Side-chain edits in a minibinder against a bacterial acyl-CoA thioesterase

The site on this bacterial acyl-CoA thioesterase poses a problem of mixed chemistry. Acidic and basic side chains lie close to aromatic and aliphatic ones, largely on loops, so a binder has to cover nonpolar surface while accommodating the charges beside it. Every structure and binding effect described here is computed, and however plausible, none has been measured.

Target sequence: MSPAKQVERFALAVPIEVRFKDIDAMGHVNNAVYFTYFENARIGYWKALGLSRPRGEVAYVLAHAECDYRSPATLEDDLVCHTRVASFGRSSFAFEYLLRDGQSGRTVAEGRTVQVVYDYAAKAVRPLDDGLKEAVERFEGRSIGRT

Starting design, a 94-residue minibinder: NEEPDALSDLIIEIKNLIAQKKAAGNSSGALAALTALFPKYKRRAKKTQARALKNGKITEADLKELDKIRNALAKILKKLKKLPDSDADDDDAQ

Computed backbone of the complex, before any changes:
């Protein structure tokens, strides 16, 4: 699949900075650090919807994270994390990530995370707001399935 | 080593501030000039750090280059911080 067709599936591209401390002795980004890149992509996603902290934030707990490593990232890569919501549950939602080098288009990693909506003041899981689902679908320009 | 990570922190702070100023409506030539200058120093930093990682040590020449780059990036950041967030703020300075 061409890089252009691969990215067409994602409404948002979040720039990711590779830090010196991200690099292991083999000269590659440490495998665990990729989950930090996904977290940065989520922060960028909420900013794009106008839902970043401190106003209008989406509070959640991370329930699941997975990463498929396709081609190791290096310090000199200019990474871009393509980010979309893949599905909604009753109290949860899944993100999908396509991490690639912005210059070459090389696919570096693919990921998925599941977030559960959480009210920290009440210390309780909450149903996903229908307004949030609608805002996400409007932003992405597509209908998004429930699980 | 703290110095290489401090440089990454500068790079990130500059990227964020440029994005913030652009999003807030700053279209000034000053912002454009700083935006054009920043990638030059970022690339130099990345090349020097990558060379040091490959060699397994940071040479005196590497340290001098990284210090030169850090000083340039610090100046860019300082100038960015002095810019108004938007063109509207700049107009009030009459």
């Amino acid at each position: 699949m061409s890089p252009a067709k691969q990215v067409e599936r994602f409404a948002l591209a979040v720039p990711i900075e590779v830090r010196f401390k991200d690099i292991d002795a083999m000269g590659h980004v440490n495998n665990a650090v990729y989950f930090t890149y996904f977290e940065n992509a989520r922060i960028g996603y909420w900013k794009a919807l106008g839902l970043s902290r401190p106003r209008g934030e989406v509070a959640y707990v991370l329930a699941h994270a997975e990463c498929d490593y396709r081609s190791p990232a290096t310090l000199e890569d200019d990474l871009v994390c393509h980010t979309r919501v893949a599905s909604f549950g009753r109290s949860s939602f899944a993100f999908e990530y396509l991490l690639r080098d912005g210059q070459s288009g090389r696919t570096v990693a693919e990921g998925r995370t599941v977030q559960v909506v959480y009210d920290y003041a009440a210390k309780a899981v909450r149903p996903l707001d229908d307004g949030l689902k609608e805002a996400v679908e409007r932003f992405e320009g597509r209908s998004i399935g429930r699980t | 080593n703290e110095e290489p990570d401090a440089l990454s922190d500068l790079i990130i702070e500059i990227k964020n501030l440029i994005a913030q100023k652009k999003a807030a409506g700053n279209s000034s030539g000053a912002l454009a000039a700083l935006t054009a200058l920043f990638p030059k120093y970022k690339r130099r930093a990345k090349k020097t750090q990558a060379r040091a990682l490959k060699n397994g040590k940071i040479t005196e020449a590497d340290l001098k280059e990284l210090d030169k780059i850090r000083n340039a990036l610090a100046k860019i950041l300082k100038k960015l911080k002095k810019l108004p967030d938007s063109d509207a703020d700049d107009d009030d300075a009459q």

The binder meets the site mainly with two helices. The first lies along target Glu17, Arg19, Phe20 and Lys21, and the second reaches target Glu17, Val18, Phe20, Ile23, Leu75, Glu76 and Asp78. Each step makes one edit to the running best, initially the starting design.

With I11L, the predicted affinity of the binder for the target falls sharply. Ile11, on the binder's first helix, packs against target Glu17, whereas the leucine variant cannot be placed on the target with confidence. The two side chains are isomers, so the cause may lie in shape, with the branch moved one carbon outward.

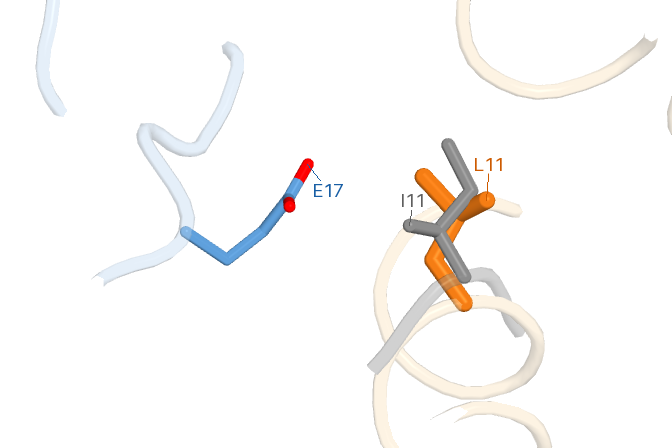
I11L beside target Glu17, with the variant laid onto the earlier design's pose, the old side chain gray, the new one orange and the target residue blue. Here and below, any dashes link polar atoms that lie close in one sampled model; the text goes by what most predictions agree on, which may be fewer bonds.

In comparison to the running best, the binder carrying I11A shows a predicted loss of affinity. Alanine removes most of the side chain that rests on target Glu17, and again no reliable pose emerges. The loss is smaller than with leucine, so hydrophobic bulk alone is unlikely to be what this position needs.

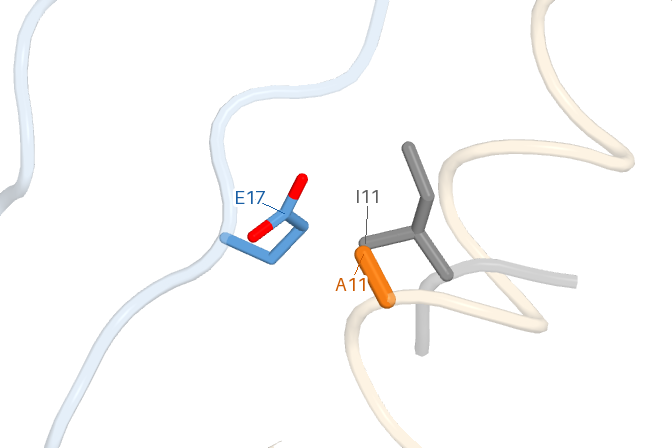
The I11A edit and target Glu17.

The D9M variant is assessed next, and its modelled binding is weaker than that of the running best. Asp9, on the binder's first helix, forms a salt bridge with target Arg19. Methionine has no charge to offer the arginine, which may account for the loss, although the variant's placement is too uncertain to show this.

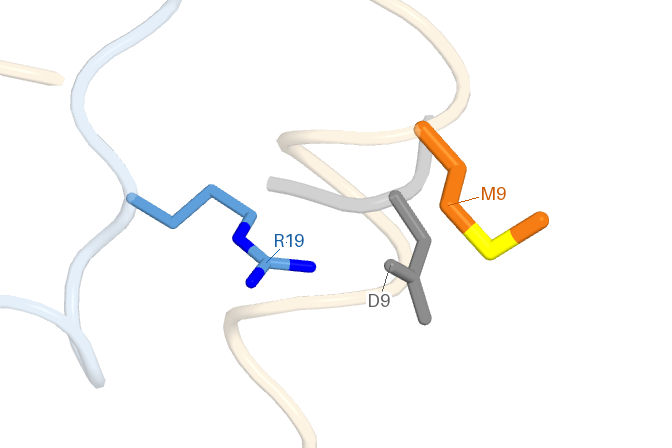
The D9M edit and target Arg19.

On the matter of D5Q, predicted binding suffers badly. Asp5, early in the binder's first helix, packs against target Lys21 and hydrogen-bonds to its backbone. Glutamine is longer and neutral, and may fit that backbone contact poorly, but the variant has no dependable pose in which to check. The starting design remains the running best.

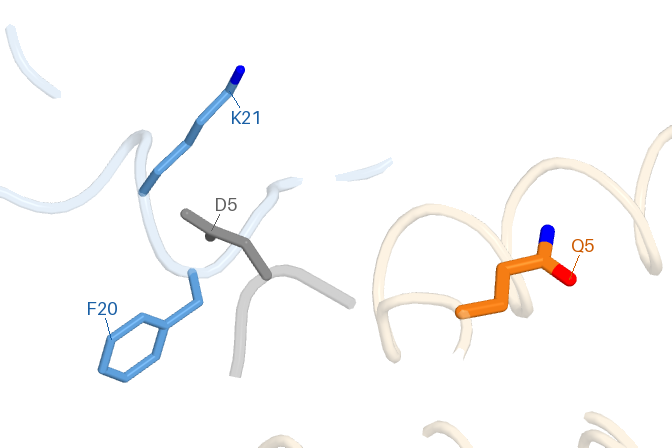
D5Q near target Phe20 and Lys21, with the variant laid onto the earlier design's pose.

For the Q49M variant, we'd expect binding to be stronger than the running best's. Gln49, on the binder's second helix, lies against target Phe20 and Leu75, both nonpolar. Methionine keeps the contact with Phe20, though not with Leu75 in this model. The gain probably comes from replacing a polar amide with a similarly flexible side chain better suited to an aromatic ring. Q49M is carried forward.

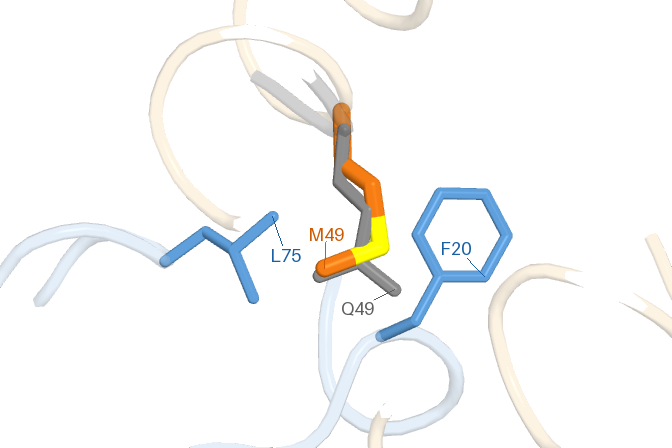
The Q49M edit with target Phe20 and Leu75.

With A50M, the computed affinity falls. Ala50, on the binder's second helix, sits against target Glu76, while methionine contacts target Leu75 instead. Binder Leu7 gains contact with target Phe20, but binder Leu53 loses it, and binder Lys46 gives up its hydrogen bond to the backbone of target Val18. The larger side chain appears to shift the helix, and the edit is dropped.

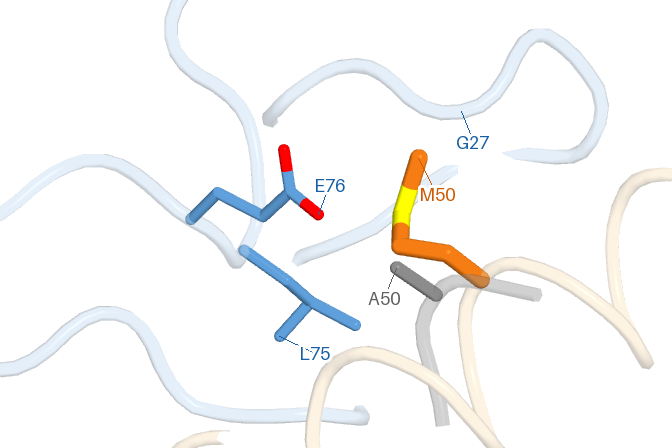
The A50M edit with target Gly27, Leu75 and Glu76.

In comparison to the running best, the binder carrying N1A shows essentially no change in predicted affinity. Asn1, in the binder's terminal loop, touches target Phe20, and alanine makes no lasting contact. Binder Leu7 gains and Leu53 loses contact with Phe20, while binder Asp5 adds a salt bridge to target Arg19. Either these shifts cancel or the terminal contact matters little, and Asn1 stays.

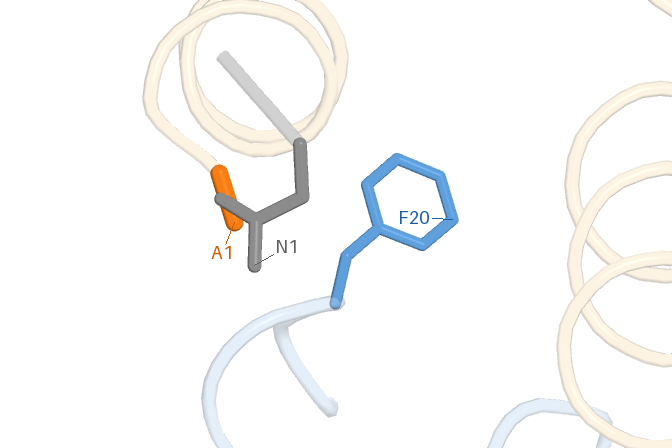
The N1A edit and target Phe20.

Next comes the K42M variant, whose predicted binding is far weaker than that of the running best. Lys42, on the binder's second helix, forms salt bridges with target Glu17 and Asp78. Methionine has much of lysine's reach without its charge, and the model finds no convincing pose for the variant. The likely requirement is a positive group between these carboxylates.

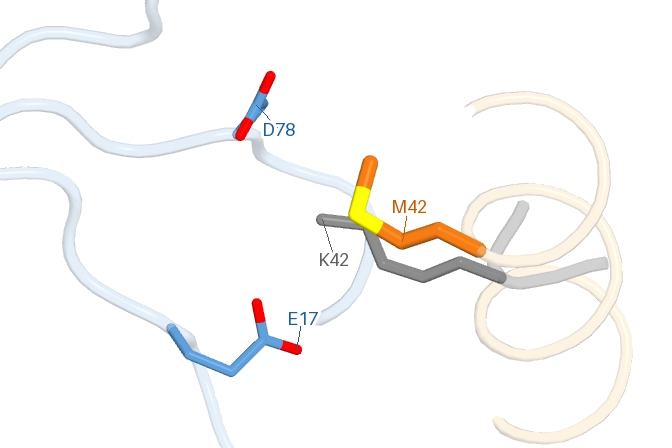
The K42M edit with target Glu17 and Asp78.

On the matter of Q20D, modelled binding improves. Gln20, farther along the binder's first helix, has no persistent contact with the target, whereas aspartate forms a salt bridge with target Lys47. The gain plausibly comes from adding a charge pair without giving up an existing contact. Q20D joins Q49M in the running best.

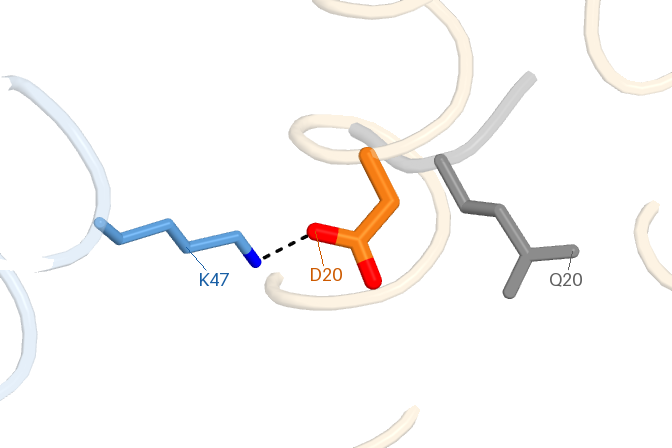
The Q20D edit and target Lys47.

For the K15R variant, we'd expect binding to be on par with the running best's. Lys15, on the binder's first helix, forms a salt bridge with target Glu17, but arginine rests against target Pro15 instead. Binder Ser8 also loses its hydrogen bond to the backbone of target Phe20, and binder Ile11 and Ile12 lose contact with target Glu17 and Arg19, respectively. The contacts do not explain why these losses cost so little. Lys15 is retained.

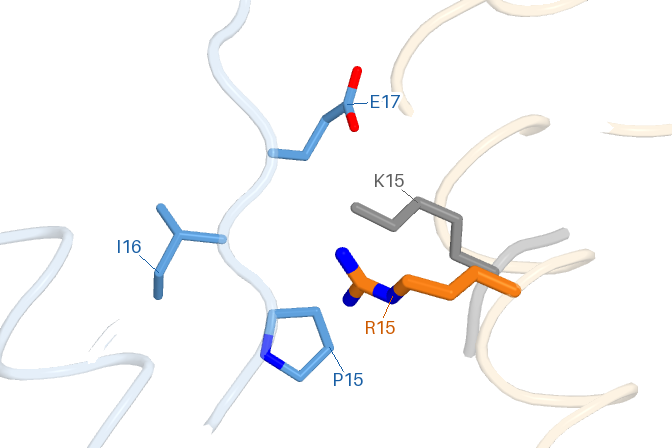
The K15R edit with target Pro15, Ile16 and Glu17.

With K42N, the predicted affinity falls steeply. Asparagine, short and neutral, loses the salt bridges to target Glu17 and Asp78 and makes no steady contact in their place. Binder Lys15 picks up Asp78 and binder Ile58 meets target Phe20, but binder Asp5 and Ser8 lose their hydrogen bonds to the target backbone, and binder Ile12 leaves target Arg19. Together with K42M, this suggests that neither length nor polarity substitutes for the charge.

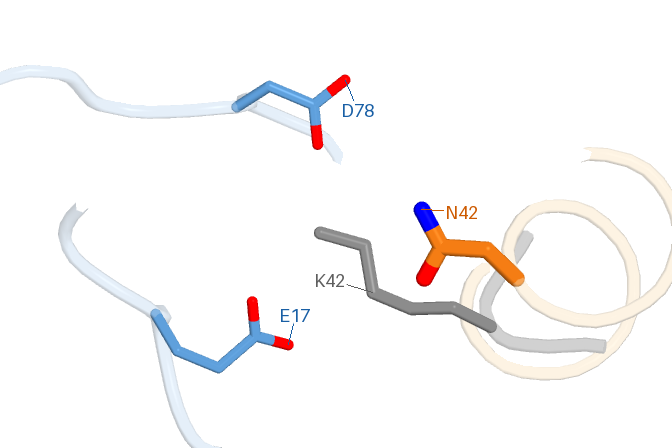
The K42N edit with target Glu17 and Asp78.

In comparison to the running best, the binder carrying I11M shows a loss of computed affinity. Methionine only grazes target Glu17, where isoleucine packs against it. Binder Lys15 gains contact with target Pro15, but binder Ser8 loses its bond to the target Phe20 backbone and binder Ile12 its contact with target Arg19. With leucine and alanine also disfavored, isoleucine's branching close to the backbone seems the best fit.

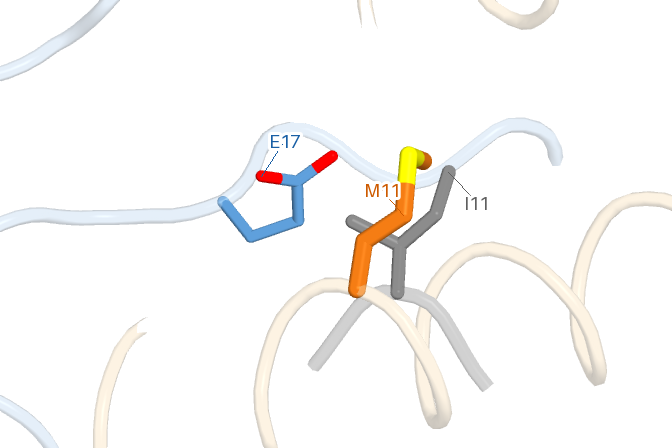
The I11M edit and target Glu17.

It is the M49F variant that is assessed here, and its predicted binding is much weaker than that of the running best. Phenylalanine contacts target Phe20 and Leu75, as methionine does in the current model, so the differences lie elsewhere. Binder Leu7 and Ile11 gain contact with Phe20 while Leu53 loses it. Binder Asp5 trades its bond to the target Lys21 backbone for a salt bridge with target Arg19, and binder Lys46 loses its bond to target Val18. The rigid ring probably forces a less favorable seating, and Met49 stays.

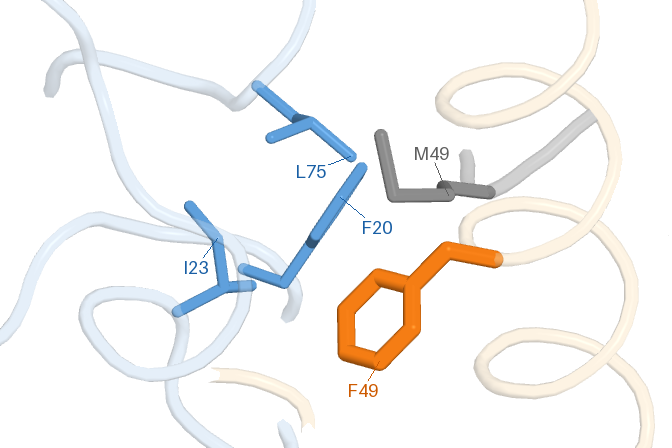
The M49F edit with target Phe20, Ile23 and Leu75.

On the matter of K46D, expected binding suffers severely. Lys46, on the binder's second helix, forms a salt bridge with target Glu17, hydrogen-bonds to the backbone of target Val18 and Leu75, and packs against Leu75. The aspartate variant has no trustworthy pose. A short carboxylate cannot donate those hydrogen bonds and would probably repel Glu17.

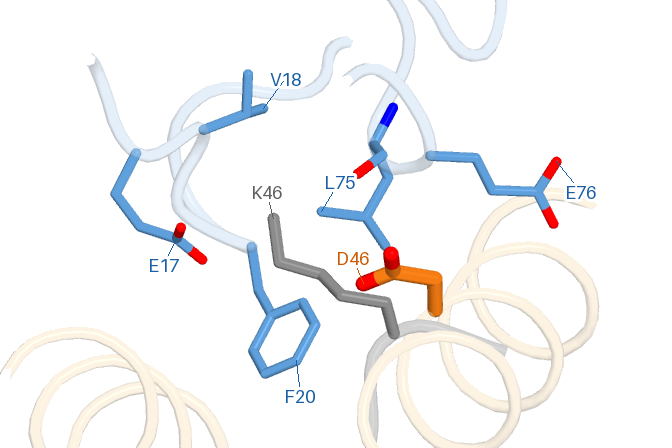
The K46D edit with target Glu17, Val18, Phe20, Leu75 and Glu76.

For the I12Y variant, we'd expect binding to be weaker than the running best's. Ile12, on the binder's first helix, packs against target Glu17 and Arg19. Tyrosine keeps Glu17, loses Arg19 and hydrogen-bonds to target Asn40, while binder Lys15 gains a bond to the backbone of target Ile16. The new polar contacts apparently do not repay the lost packing, and Ile12 is kept.

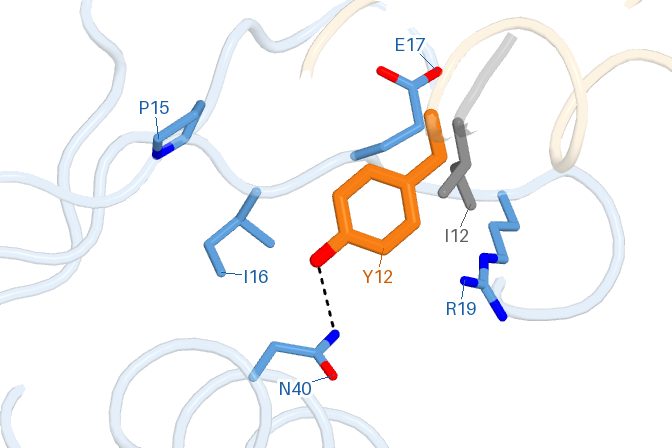
The I12Y edit with target Pro15, Ile16, Glu17, Arg19 and Asn40.

With K42R, the predicted affinity rises. Arginine preserves the salt bridges to target Glu17 and Asp78, and its broad guanidinium group may span the carboxylates better than lysine's amine. Binder Lys46 gains packing against target Glu76. Binder Asp9 loses its salt bridge to target Arg19, so that pair seems dispensable here, despite the D9M result. K42R is carried forward.

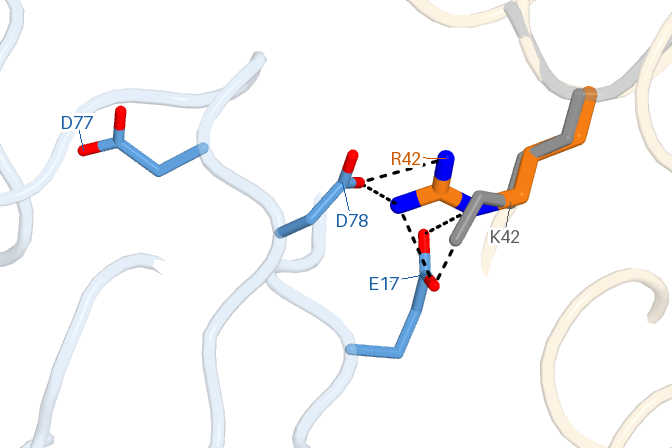
The K42R edit with target Glu17, Asp77 and Asp78.

The best design overall is Q20D+K42R+Q49M, which is predicted to bind far better than the starting design and has a confidently modelled interface.

Final design: NEEPDALSDLIIEIKNLIADKKAAGNSSGALAALTALFPKYRRRAKKTMARALKNGKITEADLKELDKIRNALAKILKKLKKLPDSDADDDDAQ

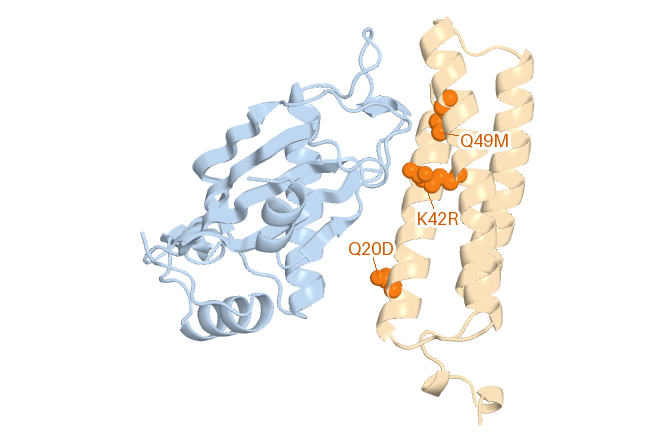
The whole final complex, with the target pale blue, the binder pale orange and the side chains that differ from the start as orange spheres.

The predictions favor a binder that meets the acidic part of this target with long, positive side chains: Arg42 between target Glu17 and Asp78, and Lys46 reaching Glu17 and the neighboring backbone. They favor aspartate at binder position 20, opposite target Lys47, and at position 5, against the backbone of target Lys21. Packing is best served, among the residues tried, by isoleucine at binder positions 11 and 12, flexible methionine at 49 against target Phe20, and small alanine at 50. Binder positions 1 and 15 tolerate the edits tested. The changes to avoid are neutralizing position 42, reversing the charge at 46, replacing Asp5 with glutamine or Asp9 with methionine, reshaping Ile11, and adding aromatic rings at 12 or 49 or bulk at 50.